# Side-chain changes in a nanobody designed against a DUF6457 protein

An arginine sits on the last helix of the target, a DUF6457 domain-containing protein from Actinomycetes, among alanines and other nonpolar residues. A short loop with two glycines and an aspartate leads into that helix.

Target sequence: MTSDDWLARVAADLGVEPLAKTDDLLDLTREIAHSLERRFGPLTLFLLGQAVAAGGDRDVLVARLRAMLPAG

Starting nanobody (VHH): QVQLVESGGGLVQAGGSLRLSCAASGYTSSIHEQGWYRQAPGKERELVAGILTSGSITYYADSVKGRFTISRDNAKNTVYLQMNSLKPEDTAVYYCAAALSLIGSFSYWGQGTQVTVSS

Structure prediction before any mutation:
């Protein structure tokens, strides 16, 4: 198994859609780490996942979260 | 039911400006979020900008940050997109959208207005 397969295996095991456009998510975590603290990246993505599961649009919510970050 | 009507599109030279308007009518008190999307030929519709009707947050796609400004006139139930420093890459049909929830699920759409930026 290559590292590239990890996320596909996780999605299959959990019965969820595979992740698309992962670069947007990684960019968000880097911005959070820069503006606040690194530990908040994964936690924010978890909250984002809950909102998307409830019917939220991922692209909209990512853009809103980036707009909430302190200038810096 | 909510109806959205865009206006203000047209042909403009690169470096120029346009202001798009989106008038909302019908059951507008249920709207919590409004936004602008665009679609160029052969491409998927993409988010351009959004605003909560509370006015607390505006947000933008990276490609338009610093050049475009979204605003809302609460008295007129109208959302505006001020587009400055236009580039040929901004050529698209621009759609106004509205959401009845705070999770960004846009369910009402206008018919679109064409913006063409010539070099």

All structures and changes in binding described here were predicted by a computational model, and none was measured. Each step altered the parent, the best design up to that point. Numbering runs sequentially along each chain, without an antibody scheme. Residues belong to the nanobody unless marked as the target's.

## Step 1: I to L at position 57

I57, in CDR2, had no assignable contacts because the starting design could not be placed reliably. The predicted effect was positive, and the variant became the parent. L57 lay against target R64, A67 and M68. Leucine branches farther from the backbone than isoleucine, which may have suited this largely nonpolar stretch of helix.

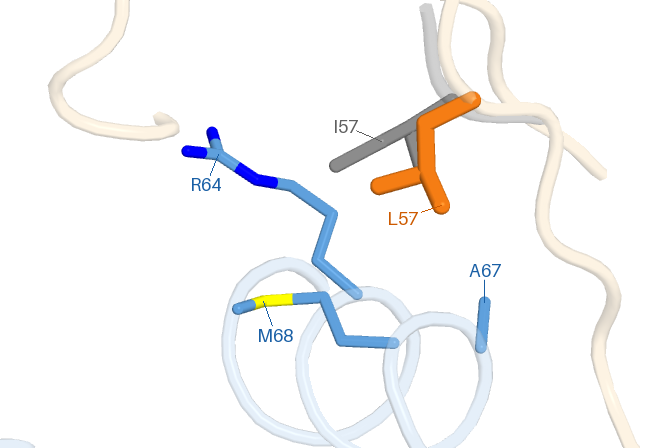
I to L at position 57 beside target R64, A67 and M68, with the old side chain gray, the new one orange and target residues blue. Here and below, any dashes link polar atoms that lie close in one sampled model; the description keeps to bonds found in a majority of the models.

## Step 2: S to G at position 56

S56, in CDR2, had no consistent contact with the target. Predicted binding was essentially unchanged, so the parent stayed. G56 also made no lasting contact, while L52 gained target R64 and L57 lost target M68, shifts that may have offset each other.

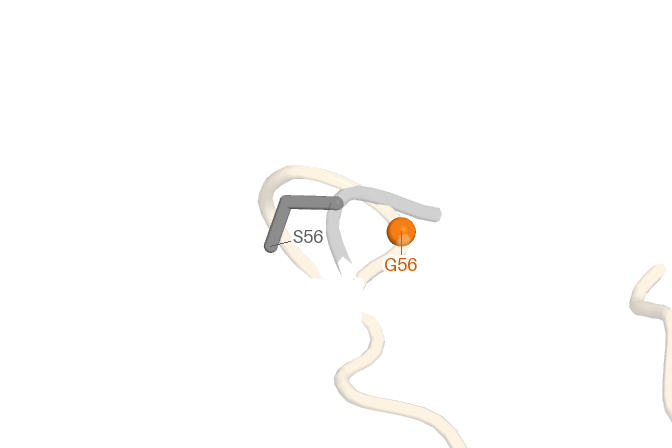
S to G at position 56, with no target residue near enough to draw.

## Step 3: Y to K at position 59, L to V at 102, I to G at 103, G to F at 104

Y59, in CDR2, rested on target V60, A63 and R64. In CDR3, the L102 backbone hydrogen-bonded to target R64, I103 covered target A54 and G55, and G104 made a backbone-to-backbone hydrogen bond with target D57. The variant was far less likely to bind, by the model, and was discarded. It had no reliable pose. Lost nonpolar contact or added bulk at 104 could have been responsible.

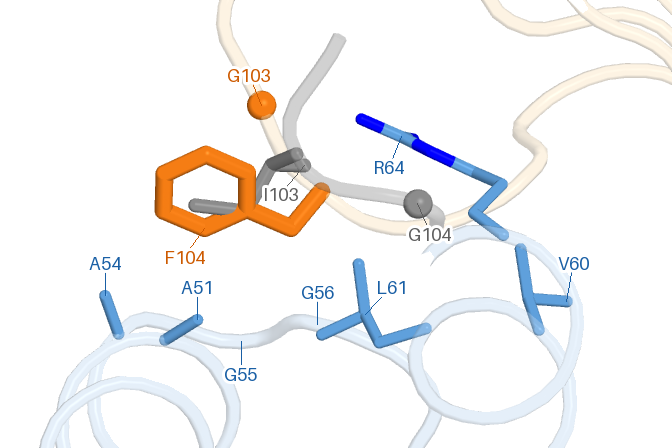
I to G at position 103 and G to F at 104, laid onto the parent's pose near target A54, G55, V60 and R64.

## Step 4: G to Y at position 104

G104 held its backbone against that of target D57. The predicted effect was strongly negative, and the parent was retained. The model could no longer place the nanobody with confidence, suggesting that so close an approach left no room for a ring.

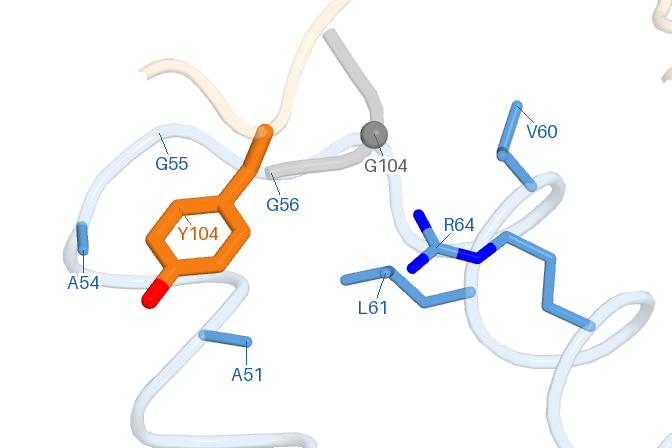
G to Y at position 104 near target V60, L61 and R64.

## Step 5: L to R at position 57, L to P at 102, I to P at 103, S to D at 107

L57 touched target R64, A67 and M68, L102 bonded to target R64, and I103 met target A54 and G55. S107, in CDR3, had no regular partner. This much poorer predicted binder was dropped. No dependable pose emerged. An arginine near target R64 may have been repelled, or consecutive prolines may have distorted CDR3.

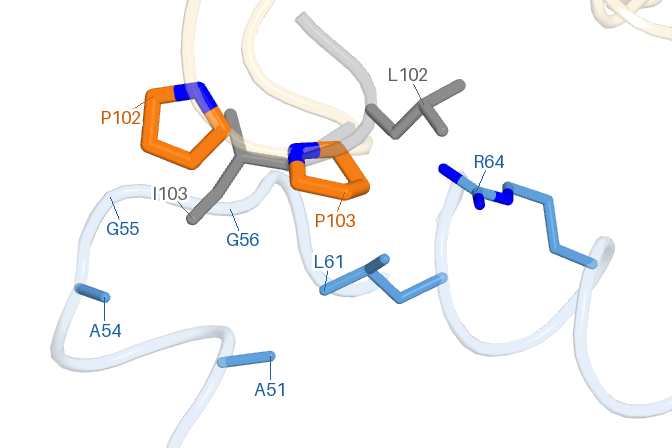
L to P at position 102 and I to P at 103 near target A54, G55 and R64.

## Step 6: E to A at position 33, T to I at 53, S to G at 56, S to R at 105

E33, in CDR1, formed a salt bridge with target R64, and S105, in CDR3, hydrogen-bonded to the backbone of target G55. T53 and S56, in CDR2, had no stable contacts. The variant came out behind in the prediction and was not kept. A33, I53 and G56 did not engage the target, and R105 leaned on target G55. L52 gained target R64, but L57 lost target M68 and G104 lost its hydrogen bond. The missing salt bridge was a plausible cause, though not an isolated one.

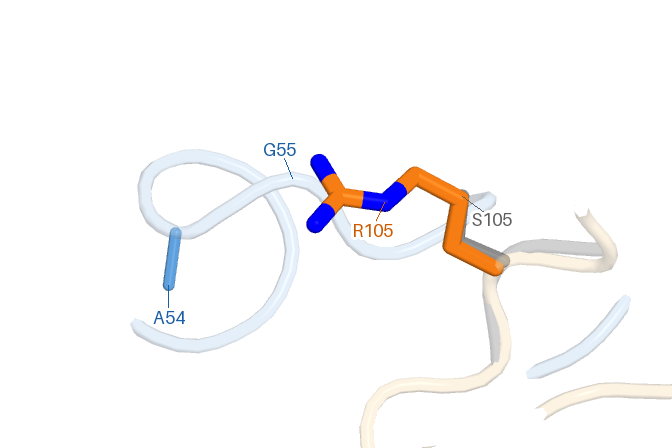
S to R at position 105 beside target A54 and G55.

## Step 7: E to Q at position 33, L to Q at 57, Y to V at 59, G to D at 104

E33, L57 and Y59 all touched target R64, and G104 bonded to target D57. By the model, binding became far less likely, and the parent stood. The pose was uncertain. Together the changes removed a countercharge, reduced nonpolar cover on the helix and put an acid near target D57, any of which could have hurt.

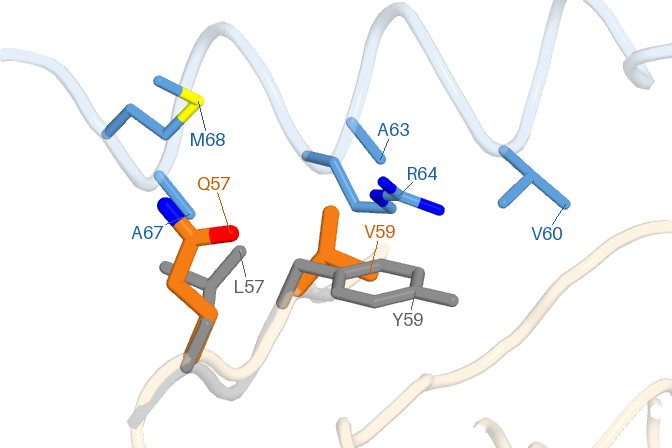
L to Q at position 57 and Y to V at 59, laid onto the parent's pose near target V60, A63, R64, A67 and M68.

## Step 8: G to N at position 104

G104 supplied the backbone link to target D57. The variant fell far behind in the prediction and was set aside. Even this modest polar side chain left no trustworthy pose, so the position probably needed glycine's smallness or its backbone freedom.

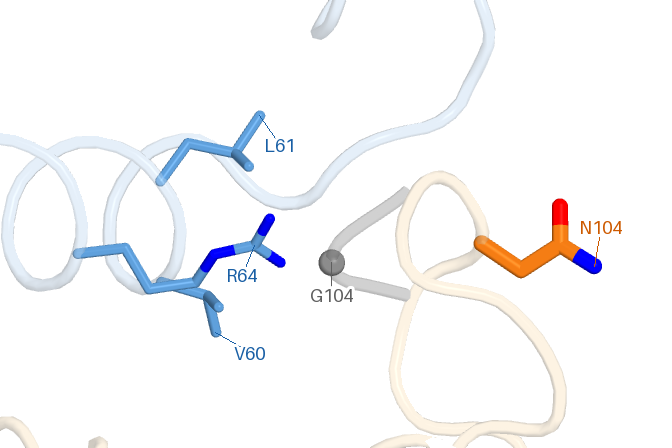
G to N at position 104, laid onto the parent's pose near target V60, L61 and R64.

## Step 9: E to K at position 33

E33 lay against target R64 and paired with its charge. The predicted effect was sharply negative, leaving the parent in place. No reliable pose remained, probably because charge reversal turned attraction into repulsion.

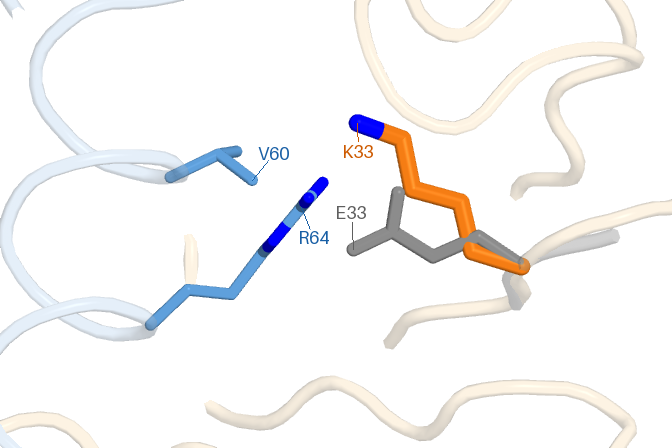
E to K at position 33, laid onto the parent's pose near target V60 and R64.

## Step 10: L to R at position 57, T to V at 58, I to P at 103, G to E at 104

L57 sat on the target helix, and T58 grazed target A67. I103 and G104 held the target loop. The result was a far poorer predicted binder and was not carried forward. It could not be placed confidently. Given steps 4 and 8, replacing G104 may have been enough.

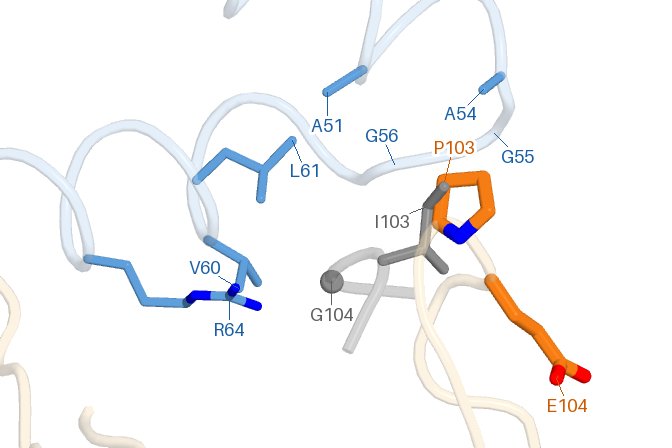
I to P at position 103 and G to E at 104, laid onto the parent's pose near target A54, G55, V60 and R64.

## Step 11: L to Y at position 57, I to F at 103, G to H at 104, F to P at 106

L57, I103 and G104 had the same partners as before, and F106, in CDR3, touched target V60. The variant was much less likely to bind, by the model, and was discarded. Its pose was unresolved. Three new rings may have crowded the interface, while proline removed an aromatic contact.

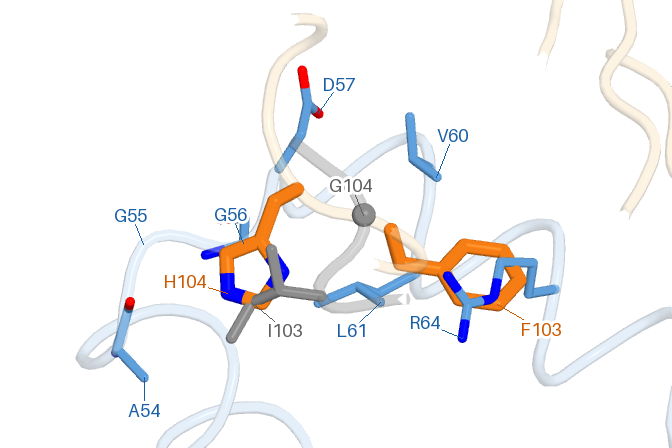
I to F at position 103 and G to H at 104, laid onto the parent's pose near target A54, G55, D57 and R64.

## Step 12: S to G at position 56, T to A at 58, L to T at 100, L to P at 102

S56 and the CDR3 residue L100 had no persistent contacts. T58 brushed target A67, and the L102 backbone bonded to target R64. The variant came out ahead in the prediction and became the parent, with all four changes.

G56 and T100 remained without partners, A58 still brushed target A67, and P102 kept the hydrogen bond. Framework Y37 gained a hydrogen bond to target D57, and L52 gained target R64, while L57 lost target R64 and M68. Proline may have steadied CDR3, but no single change could be credited.

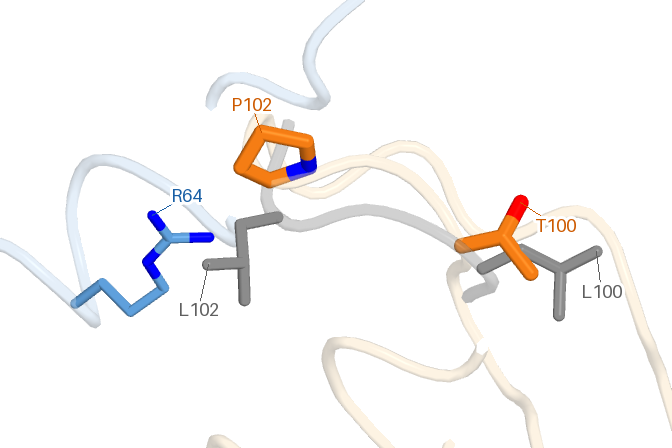
L to T at position 100 and L to P at 102 near target R64.

## Step 13: E to R at position 33, L to P at 52, I to L at 103, G to N at 104

E33 and the CDR2 residue L52 engaged target R64. I103 covered target A54, G55 and G56, and G104 bonded to target D57. The predicted effect was heavily negative, and the parent was kept. There was no credible pose, consistent with the earlier single changes to a positive charge at 33 and asparagine at 104.

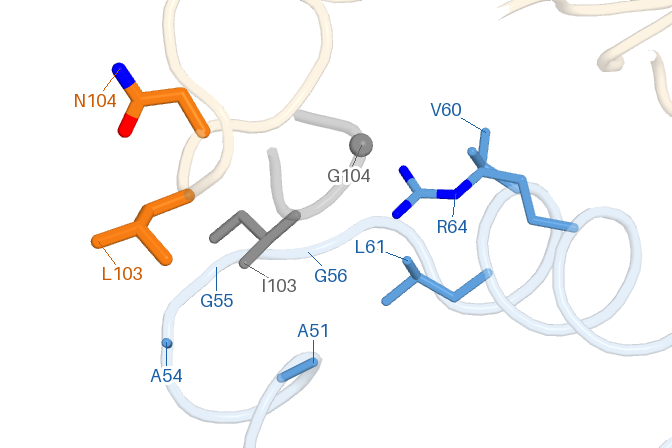
I to L at position 103 and G to N at 104, laid onto the parent's pose near target A54, G55, G56 and R64.

## Step 14: S to R at position 105

S105 hydrogen-bonded to the backbone of target G55. The variant was a better predicted binder and replaced the parent. R105 bonded to the backbone of target A54 and lay along target G55. Arginine's reach and hydrogen-bond donors probably suited the carbonyls exposed at the end of a helix. This suggested that the loss in step 6 came from other changes, although the parent differed.

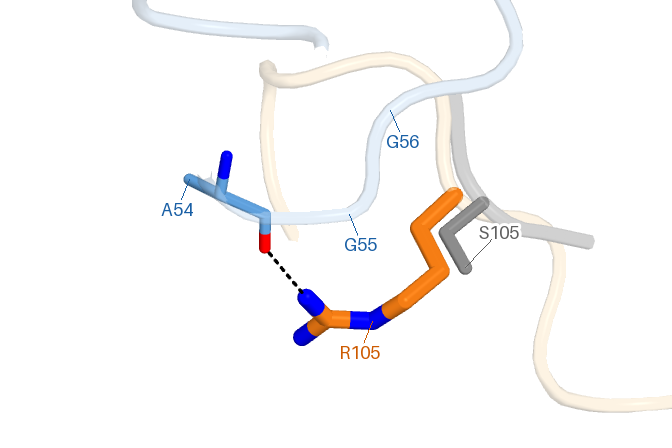
S to R at position 105 beside target A54, G55 and G56.

## Step 15: Q to M at position 34, L to V at 52, T to V at 53, S to D at 107

L52 touched target R64, whereas Q34 in CDR1, T53 and S107 had no consistent partners. The model judged the variant more likely to bind, and it became the parent. V52 kept target R64, the other three new residues stayed out of steady contact, and I103 lost target G56. The contacts did not explain the gain.

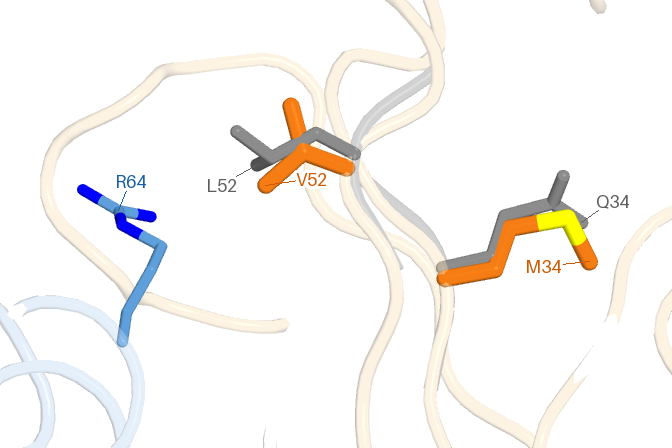
Q to M at position 34 and L to V at 52 near target R64.

## Step 16: V to I at position 53, A to T at 58, I to L at 103, R to P at 105

V53 had no regular partner, and A58 skimmed target A67. I103 and R105 both engaged target A54 and G55. The variant came out far behind in the prediction and was dropped. It had no dependable pose. Proline could not donate arginine's hydrogen bond, and leucine may have fitted the target loop less well.

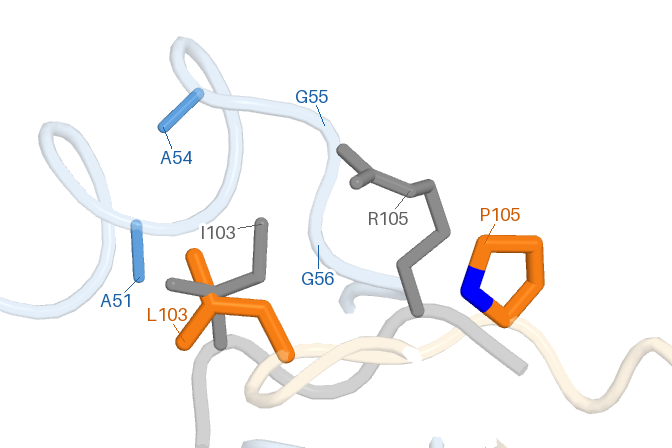
I to L at position 103 and R to P at 105 near target A51, A54, G55 and G56.

## Step 17: L to M at position 57, Y to F at 59, I to P at 103, G to S at 104

L57 touched target A67, and Y59 lay on target V60, A63 and R64. I103 and G104 held the target loop. The predicted effect was strongly negative, so the parent stayed.

M57 reached target R64, A67 and M68, F59 kept tyrosine's partners, and P103 shifted to target A51 and A54. S104 kept the backbone bond, touched target V60 and L61, and hydrogen-bonded to target R64, while P102 lost its bond to that arginine. The added contacts may have reflected crowding that displaced CDR3, although the cause was not isolated.

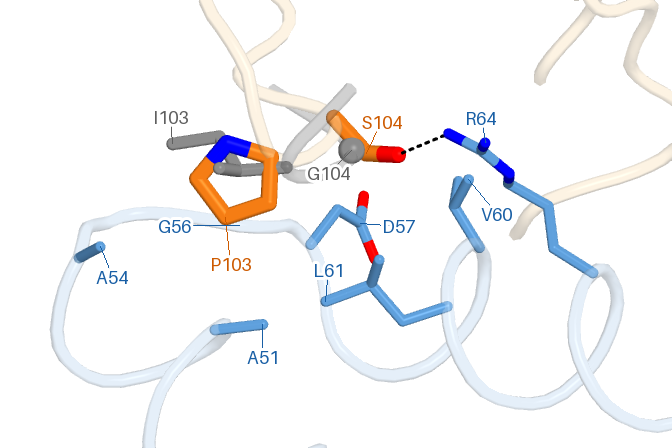
I to P at position 103 and G to S at 104 near target A51, A54, D57, V60, L61 and R64.

## Step 18: V to W at position 52

V52 rested against target R64. Tryptophan gave a much poorer predicted binder and was not kept. W52 still touched target R64, but R105 lost its hydrogen bond to target A54. Where leucine and valine had fitted, the large ring may have shifted the nanobody.

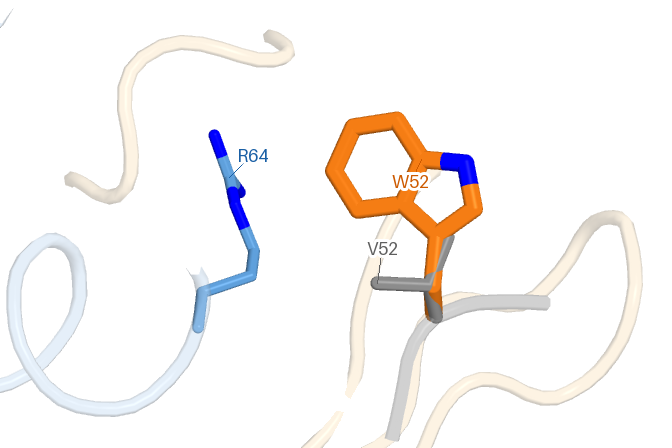
V to W at position 52 beside target R64.

## The resulting design

The best design came from step 15 and carried the changes of steps 1, 12, 14 and 15. It was a far better predicted binder than the start, with a confidently modelled interface.

Final sequence: QVQLVESGGGLVQAGGSLRLSCAASGYTSSIHEMGWYRQAPGKERELVAGIVVSGGLAYYADSVKGRFTISRDNAKNTVYLQMNSLKPEDTAVYYCAAATSPIGRFDYWGQGTQVTVSS

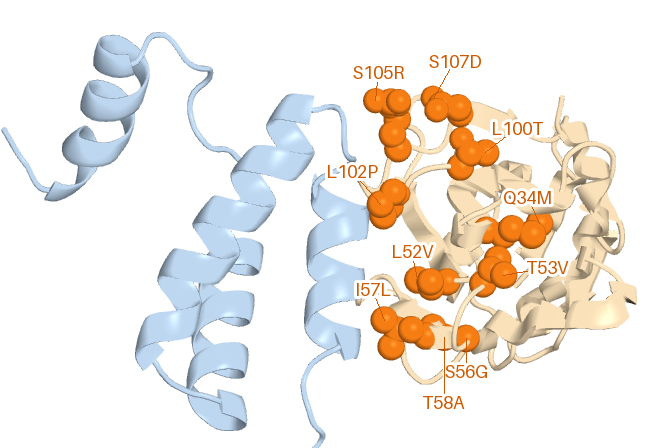
The final complex, with the target pale blue, the nanobody pale orange and side chains differing from the start as orange spheres.

## What the predictions favor against this target

The predictions favored surrounding target R64 with an acid at position 33, a modest aliphatic residue at 52 and a backbone hydrogen bond from 102, where proline was accommodated. L57, Y59, F106 and framework L47 covered the nonpolar helix face from target V60 to A67, though only position 57 was tested alone. At the edge, D62 paired with target R66, while K65 brought a like charge close to it. Neither was varied.

At the target loop, the model preferred glycine at 104, whose backbone joined Y37 in bonding to target D57, and arginine at 105 to reach the backbone of target A54. Isoleucine at 103 covered target A54 and G55, but was only ever replaced alongside other changes.

The predictions argued against a positive charge at 33, a bulky ring at 52 and any of the side chains tried at 104. Extra contacts alone did not ensure better predicted binding.